Side-chain swaps in an antibody Fv against a TNase-like domain

The target is a TNase-like domain-containing protein from the DPANN group, possibly just one domain of it: MRRKVKRVLDKDTFETYTKVNGSNFVRIDGMHGAELNTALGRKQRDQMKRKIQGKIVTVQPIGRSYGRVVAKVRHKRRLLR

The starting Fv, with VH and VL each numbered sequentially, is: VH: EVQLVESGGGLVQPGGSLRLSCAASGFSVSDRAMHWVRQAPGKGLEWVAGIELSKGTTYYADSVKGRFTISADTSKNTAYLQMNSLRAEDTAVYYCARQVDDSIFTLDYWGQGTLVTVSS VL: DIQMTQSPSSLSASVGDRVTITCRASQDVGYKLAWYQQKPGKAPKLLISWGILLQSGVPSRFSGSGSGTDFTLTISSLQPEDFATYYCQQAYSSSITFGQGTKVEIK

The predicted pose of the binder on its target:
Amino acid sequence: MRRKVKRVLDKDTFETYTKVNGSNFVRIDGMHGAELNTALGRKQRDQMKRKIQGKIVTVQPIGRSYGRVVAKVRHKRRLLR
Amino acid sequence: EVQLVESGGGLVQPGGSLRLSCAASGFSVSDRAMHWVRQAPGKGLEWVAGIELSKGTTYYADSVKGRFTISADTSKNTAYLQMNSLRAEDTAVYYCARQVDDSIFTLDYWGQGTLVTVSS
Amino acid sequence: DIQMTQSPSSLSASVGDRVTITCRASQDVGYKLAWYQQKPGKAPKLLISWGILLQSGVPSRFSGSGSGTDFTLTISSLQPEDFATYYCQQAYSSSITFGQGTKVEIK
Repeated sequence: MRRKVKRVLDKDTFETYTKVNGSNFVRIDGMHGAELNTALGRKQRDQMKRKIQGKIVTVQPIGRSYGRVVAKVRHKRRLLR
Repeated sequence: EVQLVESGGGLVQPGGSLRLSCAASGFSVSDRAMHWVRQAPGKGLEWVAGIELSKGTTYYADSVKGRFTISADTSKNTAYLQMNSLRAEDTAVYYCARQVDDSIFTLDYWGQGTLVTVSS
Repeated sequence: DIQMTQSPSSLSASVGDRVTITCRASQDVGYKLAWYQQKPGKAPKLLISWGILLQSGVPSRFSGSGSGTDFTLTISSLQPEDFATYYCQQAYSSSITFGQGTKVEIK
């Protein structure tokens, strides 16, 4: 399904304008971080924000992680990892 | 379905030791970081320690470093807090809590707490 | 350590009032901020994660806003069961820290 990204909250987590399986919050599957620190985590989030915030992505739900839908996410036909 | 049950609290003299247990059900302690948070009578919440078994990592507040040890036993699905060299200021209700996932240090489930009183 | 400062320390309000509690972090925590409700004699209950994500089973009158260093918890129409102490918590660092709490009393 196609969804517009409202806000990037972290390197692997974003909010959509329209719900995905009952939630506006998506965790990108396969985007395991090393232990987050202040500078690295911000840099990685800012990189993802520049890539997808305000853009349309393809979301393929595969599960849930608490209040978030876990999904395979593609932008311009490339899997985000 | 997720439950956390603390035990092992009680009255202990200054300089004494106590071991708290947190029995978990509805999930594996190997899959979620576990934390201890305490609350002195009439006071706010103070984080004490955390363990993330998947990464082999433990964390401690400065106020307890060198005196407290957090551990877990996956076969019993239980987290522990070994408290040594106890002081009057360690008197509190001790809660165990589960971290929601590996992306954020939010605590989604809490036990009902066990009281530790350090007094002569 | 990241210091969390809540304001006010206490407040009194009537049923139906809009209540606002603020939380300030000593450094930028992005969206990694949680809000908890604690009633006397009970364990804390998670209300909000990620600064804005309302937890399942939490009434919709609760909402969170903010990012970076300044965060707000809002109760749009205070109910008698909302008498409690509210804590913010930075969820950014493994050295977890809480605000000092805000006691909400119903007139």

All structures and binding effects here come from modeling and have not been tested experimentally.

Upon VH D102→N + VL I52→D, the first step, the complex is predicted to form less readily. In the parent, VH D102 makes a salt bridge with target R27, and VL I52 rests against target F25. The variant has no reliable pose to inspect. Removing a paired charge and putting a carboxylate beside an aromatic ring could each hurt. The starting design remains the parent.

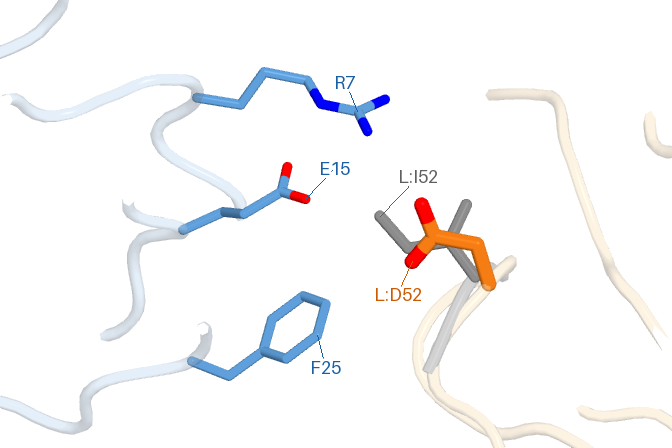
VL I52→D near target R7, E15 and F25, with the variant laid onto the parent's pose, the old side chain gray, the new one orange and target residues blue. Here and below, any dashes link polar atoms that lie close in one sampled model; the text goes by what most predictions agree on, which may be fewer bonds.

VH V100→F + VL Y31→Q is unfavorable for predicted binding. The parent's VH V100 touches target Y66, while VL Y31 lies against target R7 and L9. The model cannot place the variant with confidence. Phenylalanine may be too bulky, or glutamine may be a poor substitute for the ring. Neither swap is kept.

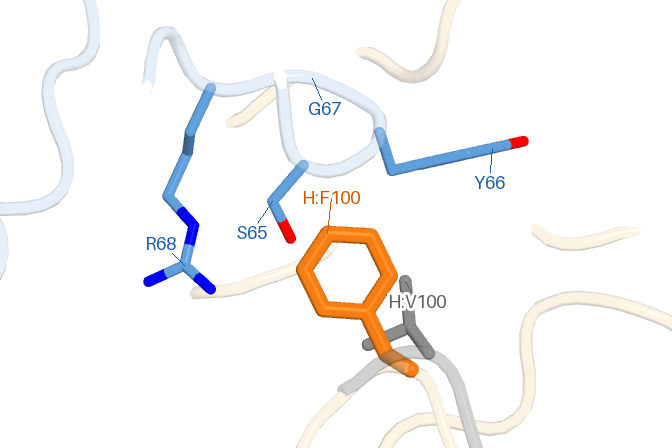
VH V100→F beside target S65, Y66, G67 and R68.

Computationally, the Fv carrying VH Y59→K + VH V100→L binds comparably to the parent. VH 59 has no steady target contact as either residue, and leucine at VH 100 meets target Y66 just as valine does. A somewhat larger aliphatic side chain seems to fit, but the parent stays.

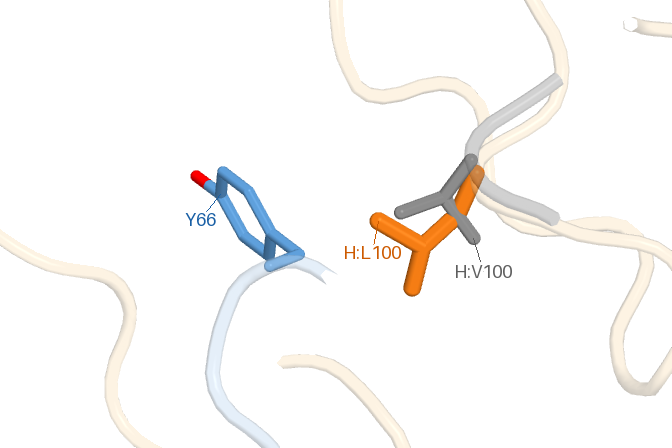
VH V100→L next to target Y66.

The single swap VL Y31→N compromises predicted affinity and leaves the pose uncertain. Tyrosine offers a broad face to target L9 and R7, which a short polar amide probably cannot cover. Losing this ring may also account for the earlier result with glutamine. Tyrosine stays.

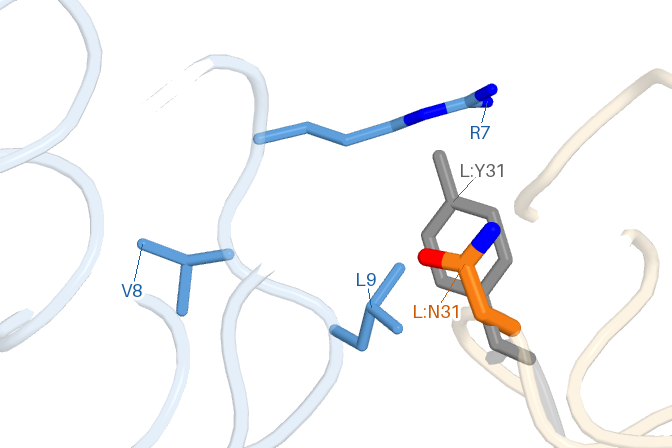
VL Y31→N near target R7, V8 and L9.

With VH F105→Y + VL Y31→N, the modeled complex forms less readily, and no dependable pose emerges. VH F105 has no steady target contact in the parent. Since the asparagine is a setback by itself, we learn only that the added hydroxyl does not rescue it. Both swaps are dropped.

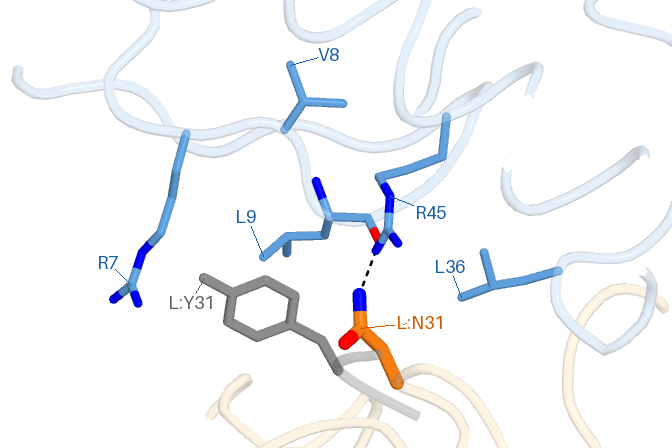
VL Y31→N with target R7, V8, L9, L36 and R45.

VH D101→E + VH S103→E is computed to be unfavorable for binding. In the parent's CDR-H3, D101 pairs with target R68 and S103 hydrogen-bonds to target D12. The variant's placement is unresolved. A longer acid could misalign the salt bridge, or the new charge could be repelled by target D12. The parent is unchanged.

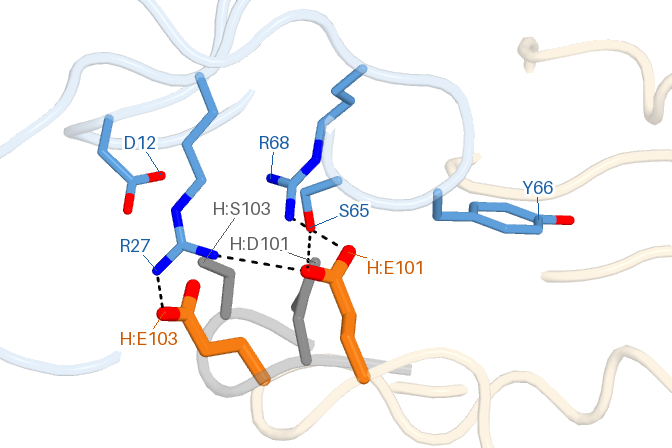
VH D101→E + VH S103→E among target D12, R27, S65, Y66 and R68.

In the model, the Fv with VL I52→F + VL S94→R binds more favorably than the parent. Isoleucine at VL 52 touches target F25, whereas phenylalanine lies against target R7 and L9. VL 94 makes no steady contact before or after, so the ring is the likelier contributor, though this step cannot separate them. Elsewhere, VH S103 switches its hydrogen bond from target D12 to R68, VL D28 gains a salt bridge with target R45, and contacts with target Y66 and G67 thin out. This becomes the parent.

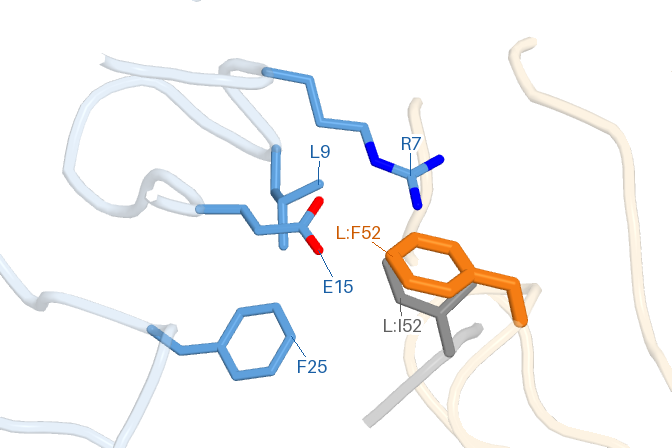
VL I52→F beside target R7, L9, E15 and F25.

VL G30→E + VL Y92→E sharply compromises predicted affinity, with no trustworthy pose. In the parent, VL G30 only grazes target R45, and VL Y92 hydrogen-bonds to the backbone of target T38. Acids might seem suited to the nearby target arginines, but the glycine may leave no room for a side chain, or the tyrosine's ring may be missed. Neither is kept.

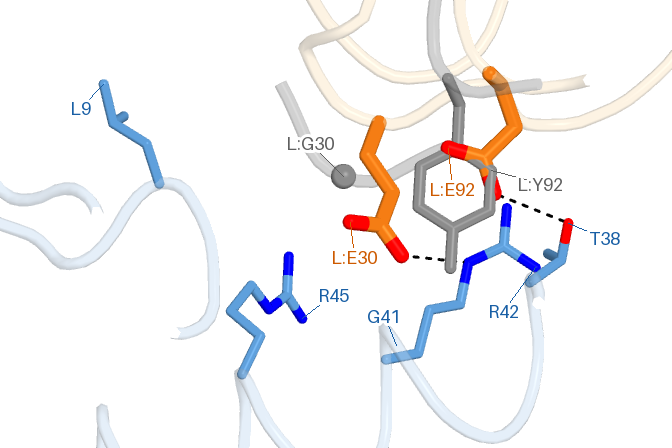
VL G30→E + VL Y92→E near target L9, T38, G41, R42 and R45.

Upon VH R98→K, the complex is expected to form about as readily as before. Arginine only brushes target Y66, while lysine hydrogen-bonds to it. VH D101 and VL Y31 gain hydrogen bonds to target S65 and R7 respectively, and VH S103 moves from target R68 back to D12. These extra bonds bring no clear benefit, so the parent keeps its arginine.

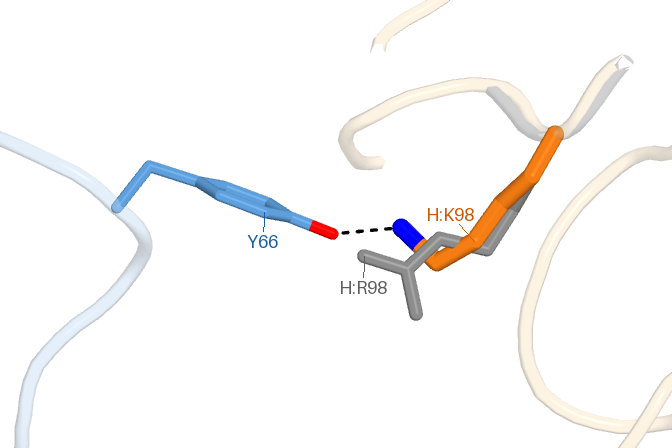
VH R98→K beside target Y66, with the parent laid onto the new pose.

VL L53→R is favorable for predicted binding. Leucine contacts target F25, and arginine keeps that contact while adding a hydrogen bond to the backbone of target G67. Its long stem can plausibly do leucine's job while its tip reaches a polar partner. VH S103 also regains its bond to target D12. The swap is carried forward.

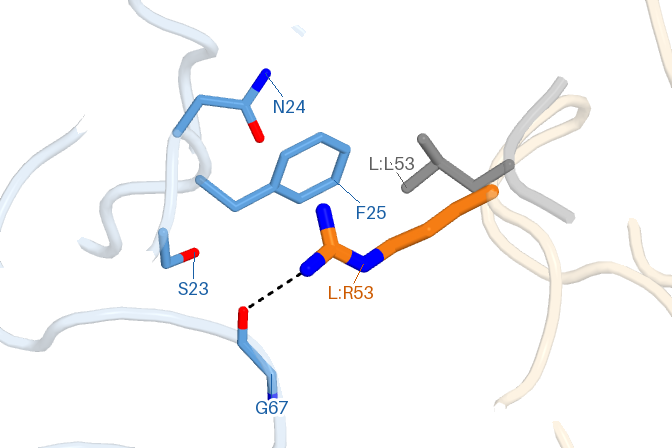
VL L53→R with target S23, N24, F25 and G67.

By calculation, the Fv carrying VL W50→T + VL R53→S binds far less favorably than the parent. VL W50 spans target L9, D10, T13 and F25, and VL R53 links target F25 and G67. The variant finds no convincing pose. Shrinking both probably strips away much of the contact with this face, although their separate costs are unknown. The parent stands.

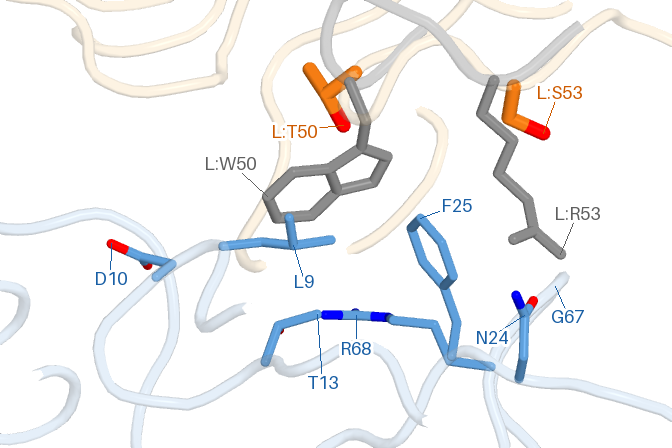
VL W50→T + VL R53→S, laid onto the parent's pose, near target L9, D10, T13, N24, F25, G67 and R68.

The VH S103→D swap boosts predicted affinity. Serine hydrogen-bonds to target D12 and R68, while aspartate forms salt bridges with target R27 and R68. It also sits close to the like charges of target D10 and D12, but the arginines apparently outweigh that repulsion. VH D101 additionally engages target R27 and S65, and VL W50 reaches target R68. The earlier glutamate here was longer and came with another swap, so the two results need not conflict. This is the new parent.

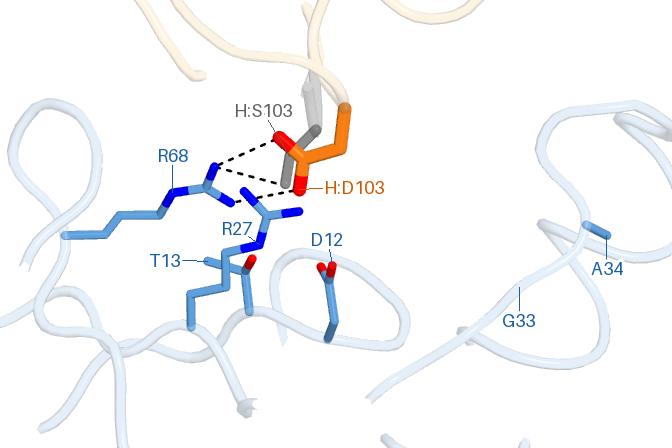
VH S103→D among target D12, T13, R27, G33, A34 and R68.

Upon VL R53→Y, the predicted complex forms much less readily and its geometry becomes uncertain. In this parent, the arginine lies along target F25 and G67 and hydrogen-bonds to target S23 and the G67 backbone. A rigid ring probably fits this spot less well than flexible arginine or the original leucine. Arginine is retained.

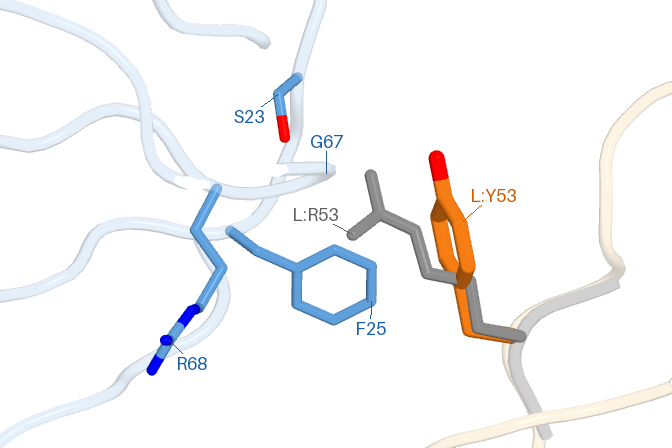
VL R53→Y near target S23, F25, G67 and R68.

The reversion VL F52→I is strongly unfavorable for modeled binding. Phenylalanine now covers target R7, L9, E15 and F25, whereas isoleucine keeps only R7 and F25. VL W50 also loses target R68, and contacts shift around target N37, T38 and R42. This swap isolates VL 52 and suggests that the ring's wider coverage matters, at least in this parent. Phenylalanine stays.

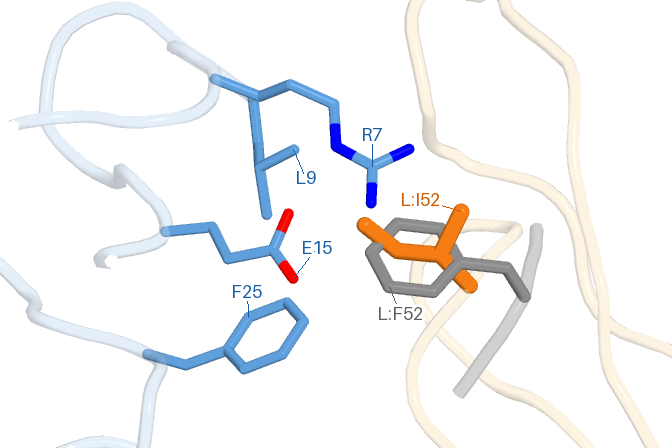
VL F52→I beside target R7, L9, E15 and F25.

Computationally, VL D28→Q + VL R53→L makes binding much less favorable than in the parent, without a credible pose. VL D28 contacts target R42 and forms a salt bridge with target R45, which neutral glutamine cannot do. Leucine at VL 53 lacks arginine's hydrogen-bonding tip, though earlier parents tolerate it. Both losses may contribute, and both swaps are discarded.

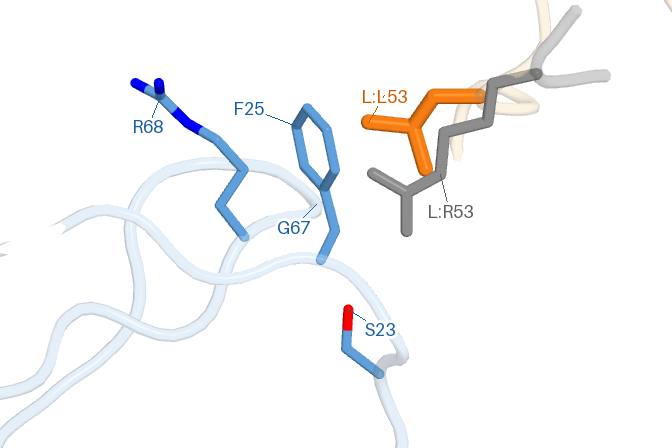
VL R53→L near target S23, F25, G67 and R68.

VH D101→G + VH D103→E severely compromises expected affinity, and the model no longer settles on a pose. Both of the parent's aspartates pair with target R27 and R68. Glycine removes a charge and may loosen the loop, while glutamate pushes the other charge farther out. Glutamate at VH 103 is never tested alone, so its share is unclear. The aspartates remain.

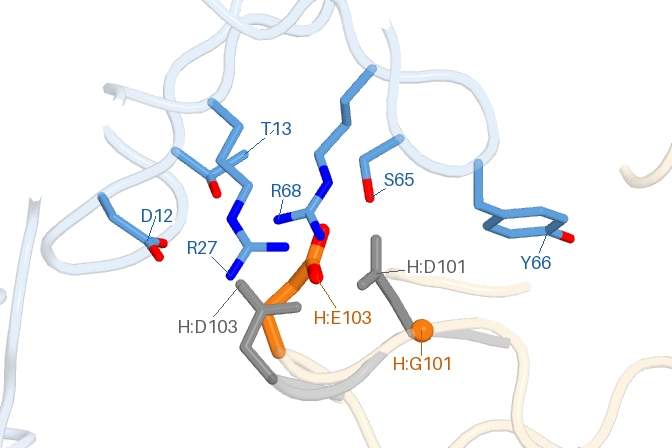
VH D101→G + VH D103→E, laid onto the parent's pose, among target D12, T13, R27, S65, Y66 and R68.

With VL Y92→I + VL R94→K, the complex is predicted to form more readily. Tyrosine at VL 92 has hydrogen bonds with target T38 and R42, while isoleucine nestles against target L36 and N37. VL 94 still has no steady contact. VL D28 loses a backbone hydrogen bond to target R42, and VL R53 lies less closely against target G67. Nonpolar contact with target L36 may more than repay these losses, but neither swap is isolated. Both are kept.

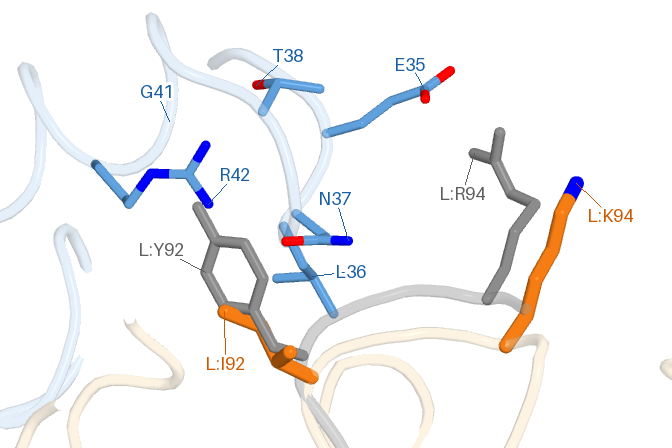
VL Y92→I + VL R94→K with target E35, L36, N37, T38, G41 and R42.

That last variant is the best overall, with a confidently modeled interface and far better predicted binding than the start. Relative to the starting Fv, it carries VH S103→D + VL I52→F + VL L53→R + VL Y92→I + VL S94→K.

Its sequence is: VH: EVQLVESGGGLVQPGGSLRLSCAASGFSVSDRAMHWVRQAPGKGLEWVAGIELSKGTTYYADSVKGRFTISADTSKNTAYLQMNSLRAEDTAVYYCARQVDDDIFTLDYWGQGTLVTVSS VL: DIQMTQSPSSLSASVGDRVTITCRASQDVGYKLAWYQQKPGKAPKLLISWGFRLQSGVPSRFSGSGSGTDFTLTISSLQPEDFATYYCQQAISKSITFGQGTKVEIK

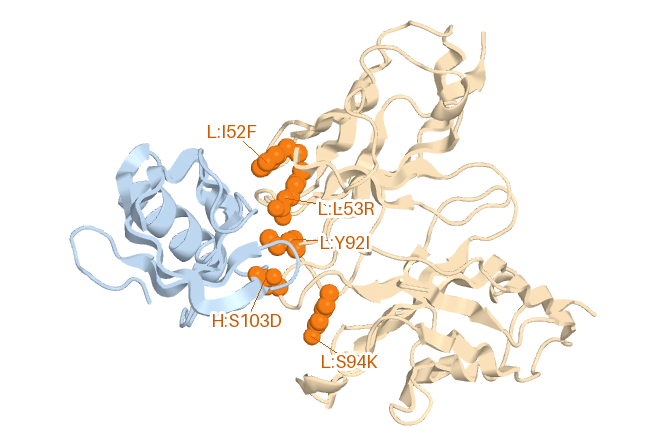
The whole final complex, with the target pale blue, the Fv pale orange and side chains that differ from the start as orange spheres.

For this target, the predictions favor short acids at VH 101, 102 and 103, facing target R27 and R68. They favor aromatic rings at VL 31, 50 and 52 to cover the strand surface around target R7, L9 and F25, and arginine at VL 53 to lie along target F25 and reach S23 and the G67 backbone. The direct evidence is for VH D103 and VL Y31, F52 and R53, each tested through a single swap.

Around that core, the favored design keeps VL D28 paired with target R45 and VL K32 with target D10, and places an aliphatic side chain at VL 92 against target L36. VH 59, 98 and 100 tolerate some change without predicted gain. The models argue against shrinking the VL rings or putting tyrosine at VL 53 and, less firmly, against removing or lengthening the CDR-H3 acids or adding acids at VL 30, 52 and 92.